# Swaps along a minibinder's interface with CheX

The target was a chemotaxis phosphatase of the CheX family, from Anoxybacillus. Its site consisted of two helical stretches and the loop between them.

Target sequence: MTTATTLTHLLNSAIHSIKTVIPTGVEIEKPALYHASSIRSSLSVLIGMTGQIHGQLVIAGTNDLFAQISQLMYGMMLEGEMLESFTCELGNMIAGQLATHASSQQMMMDITPPTLLVGEANVKGFQKAIVVPVNIVEKGTLNMIVTLHHE

Starting minibinder, 73 residues: MKKEVKRLFVFFDGKLFPLHEEGKDPEELAKRLKAFLERNFPDKAKYIKVFIETEEKAEKLEKELKKEYKKEQ

Folding the sequences together gives this model.
Amino acid sequence: MTTATTLTHLLNSAIHSIKTVIPTGVEIEKPALYHASSIRSSLSVLIGMTGQIHGQLVIAGTNDLFAQISQLMYGMMLEGEMLESFTCELGNMIAGQLATHASSQQMMMDITPPTLLVGEANVKGFQKAIVVPVNIVEKGTLNMIVTLHHE
Amino acid sequence: MKKEVKRLFVFFDGKLFPLHEEGKDPEELAKRLKAFLERNFPDKAKYIKVFIETEEKAEKLEKELKKEYKKEQ
């Protein structure tokens, strides 16, 4: 399987995963090459992918957007420690579904524990990364960043 | 006869939180929220109450729930 084919399958699995995990209001916008200067976040979760796939999944957004997603999923806009725990769980759920879907496509991978980035950040340093803007209708846009590492 | 609007509430960590439901099953949302809180904050979730009431009655209950919560610490 070529790198381009692997990235395409991984992207499709990631899109499937986020639509599965966030139950309603998800509109996938056109994927594009990642340009770090165009993405700002105040809360992000990073999950590593290992095994037959070596790469990263980053879910980046604002605190308010993640709080609104928690309202969709739990009925309550979470904040503080609760929001941080929710964001980690959301990342784990998305990555777990991605790994499950990828396995059904014969791409075997494991996911790492999530790393939470709190505070304003510009996400940089990826060479082969695709950004998938995910619009949560009437609430805002979440950025899903999918990357592969050589080796 | 005006029937009072009831909402779902969660009392957690000494605070009362109303749940907001946009055409969803409110009891299922409360179950998921409770499970999330128990999983991630087990010590704080030892005293958690889920109930359906009007805003007015829930505000009165909050005072009593806070008293019970402090006794349980």
């Amino acid at each position: 399987m070529t790198t381009a084919t692997t990235l395409t399958h991984l992207l499709n699995s990631a899109i499937h995963s986020i639509k599965t995990v966030i139950p309603t209001g998800v509109e996938i916008e056109k994927p594009a090459l990642y340009h770090a200067s165009s993405i700002r976040s105040s809360l992000s979760v990073l999950i590593g992918m290992t095994g037959q796939i070596h790469g990263q999944l980053v879910i980046a957004g604002t605190n308010d957007l993640f709080a609104q997603i928690s309202q969709l999923m739990y009925g309550m806009m979470l904040e503080g420690e609760m929001l941080e725990s929710f964001t980690c769980e959301l990342g784990n759920m998305i990555a777990g579904q991605l790994a499950t879907h990828a396995s059904s496509q014969q791409m075997m991978m494991d996911i790492t524990p999530p790393t939470l980035l709190v505070g304003e950040a510009n996400v940089k340093g990826f060479q082969k990364a695709i950004v998938v803007p995910v619009n949560i209708v009437e609430k805002g846009t979440l950025n899903m960043i999918v990357t592969l590492h050589h080796e | 006869m005006k029937k009072e609007v009831k909402r779902l509430f969660v009392f957690f960590d000494g605070k009362l939180f109303p749940l907001h439901e946009e055409g969803k099953d409110p009891e299922e949302l409360a179950k998921r929220l409770k499970a999330f809180l128990e999983r991630n904050f087990p010590d704080k979730a030892k005293y958690i109450k889920v109930f359906i009431e009007t805003e007015e009655k829930a505000e009165k209950l909050e005072k009593e729930l806070k008293k019970e919560y402090k006794k349980e610490q």

Nothing was measured at the bench: all structures were predicted, and each effect was judged from a computed score for the interface.

On the target, Q71, L72, M73 and Y74 lay in one helix, G75, M76, L78 and E79 in the loop, and E81, M82, S85, F86 and E89 in the next helix. The binder's first helix ran across this surface, presenting L29, R32, L33, F36, L37, R39 and N40, with F41 and K44 in the following loop. Its first two strands contributed F12, F17 and L19. Each step altered the reference, meaning the best binder up to that point.

## The first helix and the strands beside it

Step 1 combined V10→A and R32→K, and predicted affinity decreased. On the first strand, A10 touched target M76, whereas valine had made no consistent contact. K32 still lay against target Y74 but lacked arginine's hydrogen bond to the backbone of target M73. Binder R39 gained a hydrogen bond to target Y74, while binder D13 approached the like-charged target E81. Neither swap could be blamed alone, and both were dropped.

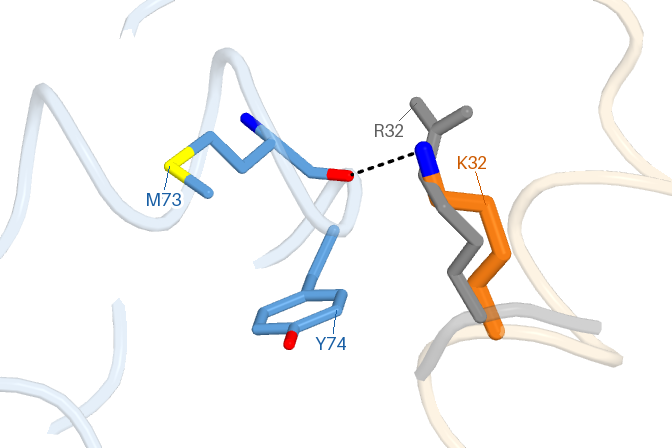
R32→K beside target M73 and Y74, with the old side chain in gray, the new one in orange and target residues in blue. The close-ups each come from a single predicted structure, whose polar contacts are dashed; a bond that most other predictions lack is treated as absent in the text.

Step 2 made F17→Y, L19→K, R32→I and F41→L. Computed binding went down sharply. Y17 added target E79 to its neighbours, but K19 only grazed target G75, and I32 could not hydrogen bond to target M73. L41 kept target E81 and M82 while losing S85. Several small losses may have added up, and the reference stayed as it was.

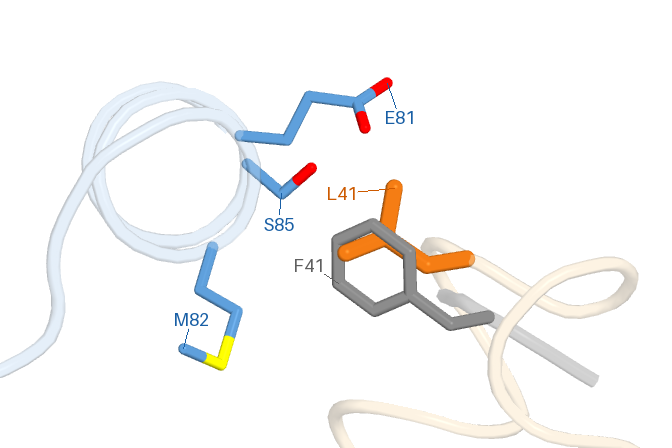
F41→L with target E81, M82 and S85.

With F17→W, E22→M, F36→Y and R39→M, step 3 was far inferior by the score. The variant could not be placed reliably, so its contacts were unknown. In the reference, F17 had covered target M76 and M82, E22 had been peripheral, F36 had sat among target Y74, L78, S85, F86 and E89, and R39 had formed a salt bridge with that same E89.

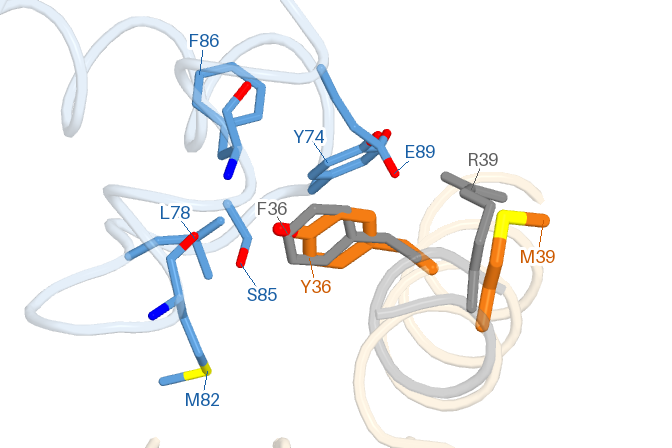
F36→Y and R39→M, overlaid on the reference pose, with target Y74, L78, M82, S85, F86 and E89.

Step 4 introduced F12→S, F17→D, R32→F and R39→I, and predicted affinity was much lower. Again no dependable binding position emerged. The swaps removed two aromatic rings from target M82 and the arginines that had bonded to target M73 and E89, any of which might have mattered.

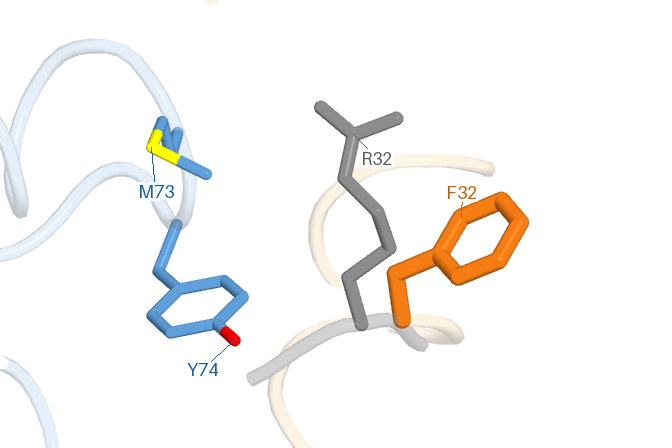
R32→F, superimposed on the reference pose, with target M73 and Y74.

Step 5, R39→L alone, was predicted to be strongly deleterious. Leucine could not replace the salt bridge to target E89, and the binder's placement became uncertain. This suggested that the charge pair anchored the helix. Its loss could also have sufficed in steps 3 and 4. The starting design remained the reference.

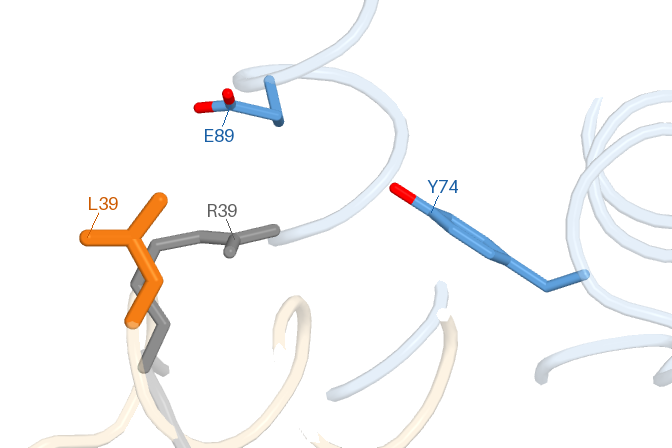
R39→L near target Y74 and E89.

## Around the target's Y74 and the adjoining loop

In step 6, F9→Y and L19→N increased predicted affinity, and the variant became the reference. L19 had simply rested on target G75. N19 hydrogen bonded to that residue's backbone and to target Q71, and touched target M76, which Y9 only brushed. Binder L8 and V10 gained contacts with target G75 and M76 respectively, although binder H20 lost its backbone bond to G75. A small amide plausibly suited this polar edge, but the swaps were not tested separately.

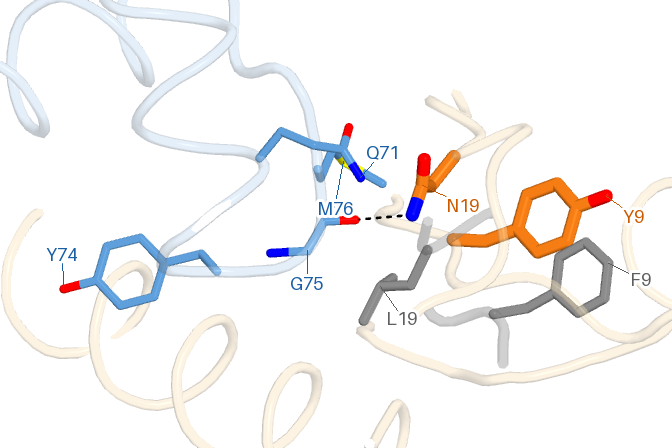
L19→N and F9→Y with target Q71, Y74, G75 and M76.

Step 7 tried F36→L, and computed binding went down. Leucine retained target Y74, F86 and E89 but no longer reached L78 or S85. Binder L33 and N40 made new contacts with those two residues, apparently without compensating. The broad ring seemed to fill this patch better than a smaller branched side chain, and F36 stayed.

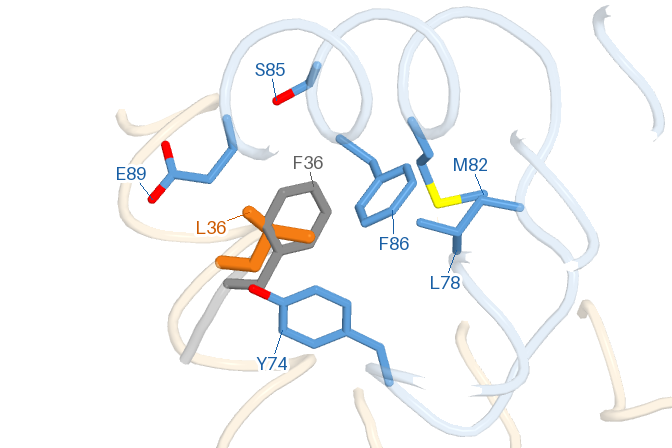
F36→L among target Y74, L78, M82, S85, F86 and E89.

Step 8 brought F17→Y, L29→M, R32→K and K71→E. The result was superior by the score, and all four were carried forward. The longer, flexible M29 reached target M73 as well as Y74 and G75. K32 hydrogen bonded to the target M73 backbone, which R32 had ceased to do in the reference. Y17 kept target E79 and M82 but left M76, and binder position 71 stayed off the interface. Since F17→Y and R32→K had also appeared in rejected variants, their individual worth remained unclear.

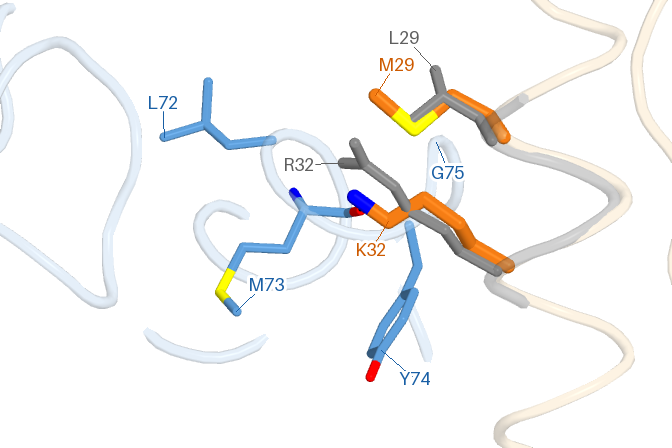
L29→M and R32→K alongside target L72, M73, Y74 and G75.

After N19→K, H20→T, E28→K and M29→D in step 9, predicted affinity was lower, and the set was discarded. K19 lost the hydrogen bond to the target G75 backbone, although T20 supplied one. Position 28 made no lasting contact in either form. D29 lost target M73 and put a carboxylate beside target Y74, where the cost of shedding water may have contributed.

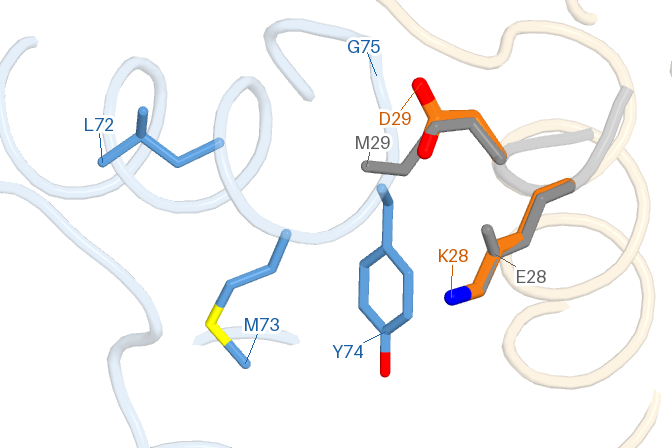
M29→D and E28→K with target L72, M73, Y74 and G75.

Step 10, L8→Q with F12→V, was predicted to be roughly neutral and was not adopted. Q8 largely withdrew from target G75 and M76, and V12 touched target M76 instead of M82. Binder K15 formed a salt bridge with target E79, and binder Y17 hydrogen bonded to the same glutamate. These polar gains may have offset the lost packing.

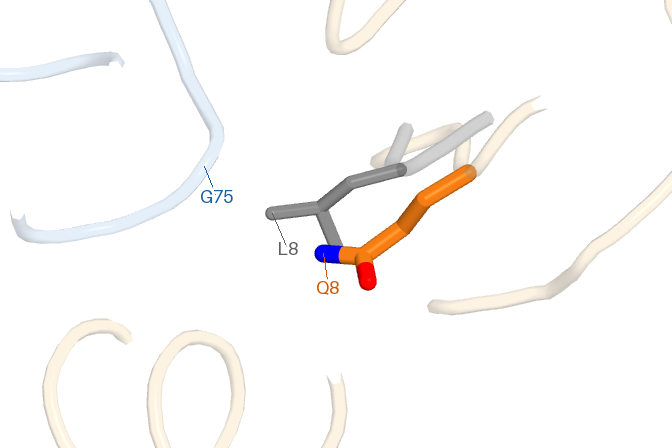
L8→Q near target G75, with the earlier binder overlaid on the new pose.

Step 11 made the single swap L33→W, and predicted affinity decreased steeply. Tryptophan kept leucine's contacts with target Y74 and M76, added L78 and hydrogen bonded to the Y74 backbone. However, binder L8 lost target G75, binder N19 lost its hydrogen bond there, and binder M29 lost target M73. The bulky indole probably displaced its neighbours, so L33 was retained.

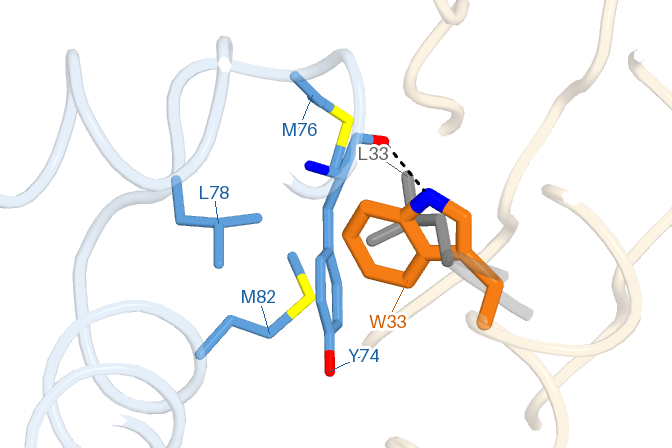
L33→W with target Y74, M76, L78 and M82.

## The binder's strands and the loop leading into its helix

With G23→L in step 12, computed binding went up, giving a new reference. Glycine had made no stable contact from this loop, whereas leucine lay against target G75. Binder E21 also settled against target Q71, although N19 lost its bond to the target G75 backbone. Added nonpolar surface, or a less flexible loop, could explain the gain.

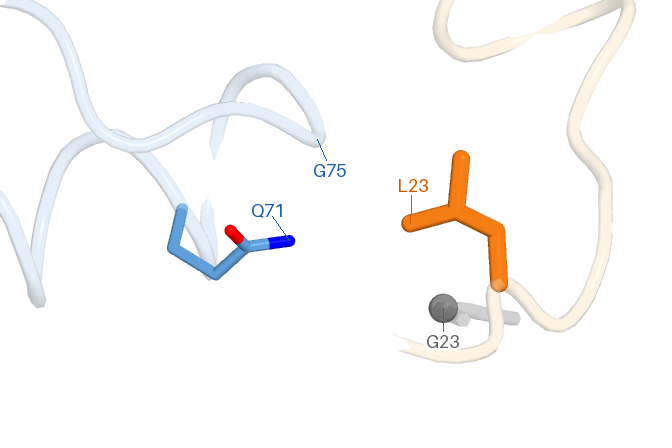
G23→L beside target Q71 and G75.

Step 13, L8→P, was far inferior by the score and was dropped. Leucine's contact with target G75 gave way to a faint one with M76, while binder N19 regained its bond to target G75. Proline lacks a backbone NH and fits poorly within strands, so distortion of the first strand seemed a likelier cause than these modest contact changes.

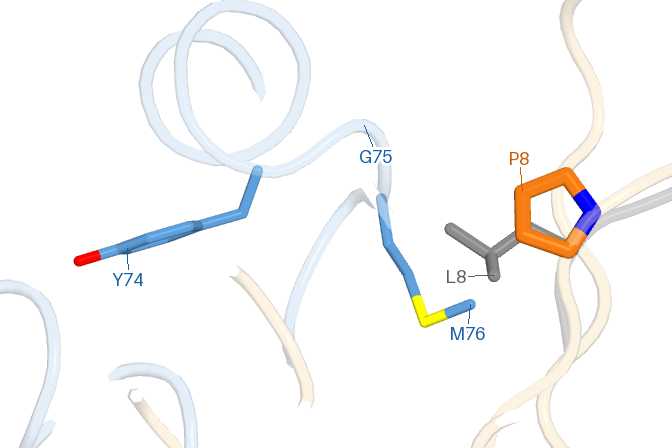
L8→P with target Y74, G75 and M76.

Step 14 combined V10→L, E21→I, F36→Y and L37→S, and predicted affinity was far lower. No trustworthy arrangement of the complex was found. In the reference, V10, E21 and L37 had touched target M76, Q71 and M82 respectively. As in step 3, an added hydroxyl at position 36 might have crowded the patch around target F86, but neither step isolated it.

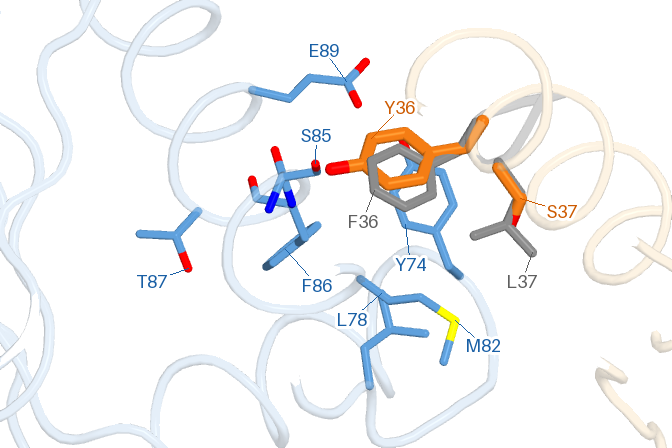
F36→Y and L37→S, overlaid on the reference pose, with target Y74, L78, M82, S85, F86, T87 and E89.

In step 15, N19→Y, E21→N, L23→F and K32→N were together predicted to be highly deleterious. Y19 spread over target Q71, G75 and M76 but lacked asparagine's hydrogen bond to Q71, which N21 scarcely reached. Binder F23 and L8 were both out of contact with target G75, while N32 stayed on target Y74. A poorer fit around the target loop was a plausible cause, and none of the swaps was kept.

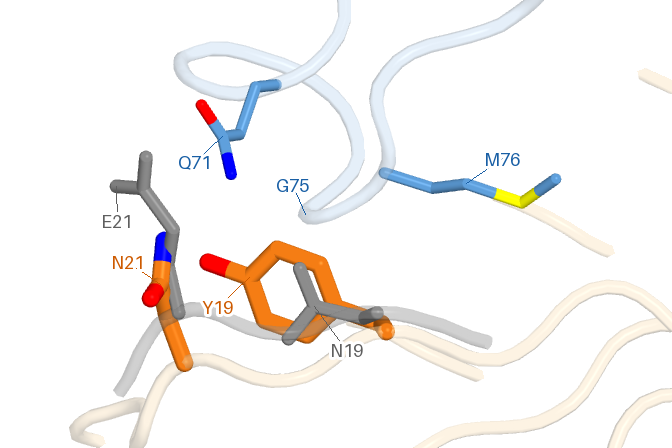
N19→Y and E21→N with target Q71, G75 and M76.

Step 16 paired V10→Y with E21→Y. Computed binding went down a long way, leaving the reference unchanged. Y10 extended from target M76 to L78 and M82, and Y21 remained on target Q71. The contacts, which only grew, did not explain the result.

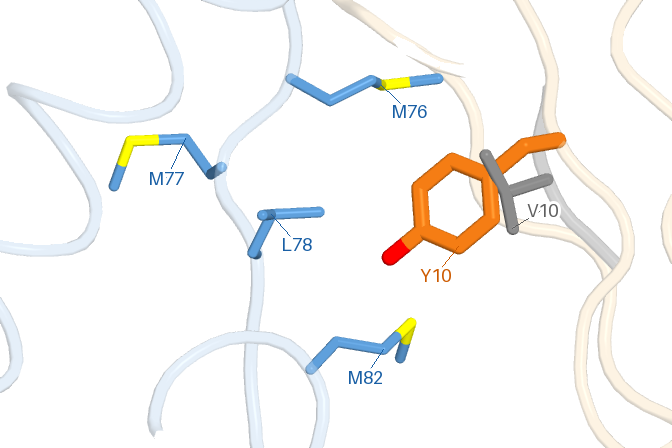
V10→Y with target M76, M77, L78 and M82.

Step 17, E21→K, left predicted affinity about the same and was not adopted. Lysine leaned on target Q71 as glutamate had, though binder N40 lost its contact with target S85. The sign of the charge seemed to matter little beside a neutral glutamine.

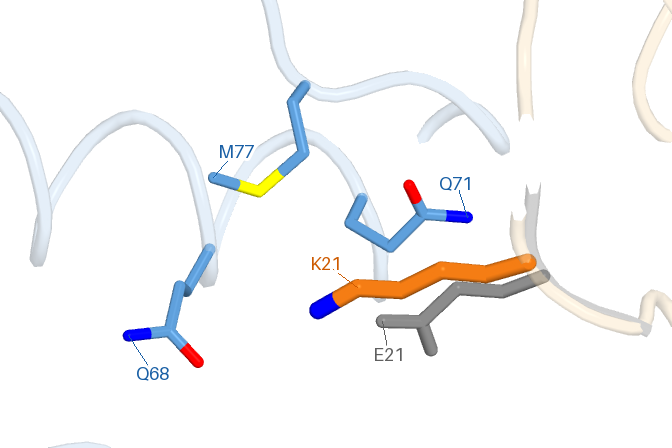
E21→K near target Q68, Q71 and M77.

## The interface as a whole

The best design was the reference from step 12, carrying F9→Y, F17→Y, L19→N, G23→L, L29→M, R32→K and K71→E. Its predicted affinity was far higher than that of the starting design, and its interface was modelled with confidence.

Final sequence: MKKEVKRLYVFFDGKLYPNHEELKDPEEMAKKLKAFLERNFPDKAKYIKVFIETEEKAEKLEKELKKEYKEEQ

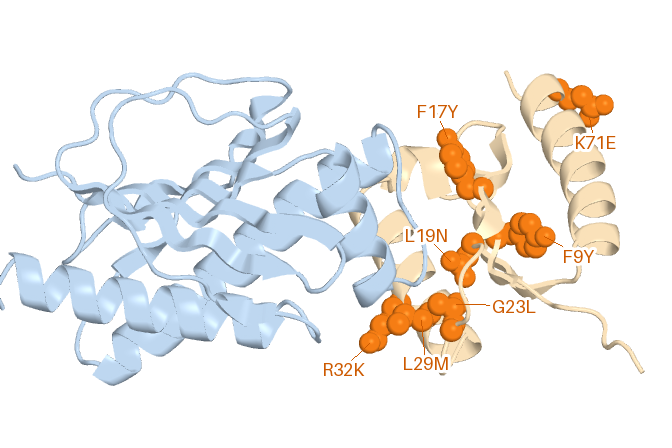
The final complex, with the target in pale blue, the binder in pale orange and side chains that differ from the start as orange spheres.

The predictions favored a binder helix with arginine at 39 to pair with target E89, phenylalanine at 36 to span the patch from target Y74 to F86, and a moderately sized leucine at 33. Binder L37 and F41 covered target M82, while N40 and K44 met target E89 and E81, although none of these four was tested alone. Around target G75, the predictions favored leucine at binder position 23, with less direct support for asparagine at 19 and methionine at 29.

They tolerated either charge at binder position 21, and glutamine at 8 together with valine at 12. They argued against a nonpolar replacement for R39, shrinking F36 to leucine, enlarging L33 to tryptophan, or putting proline at 8 in the first strand. Extra contacts from bulkier side chains were no guarantee of higher predicted affinity.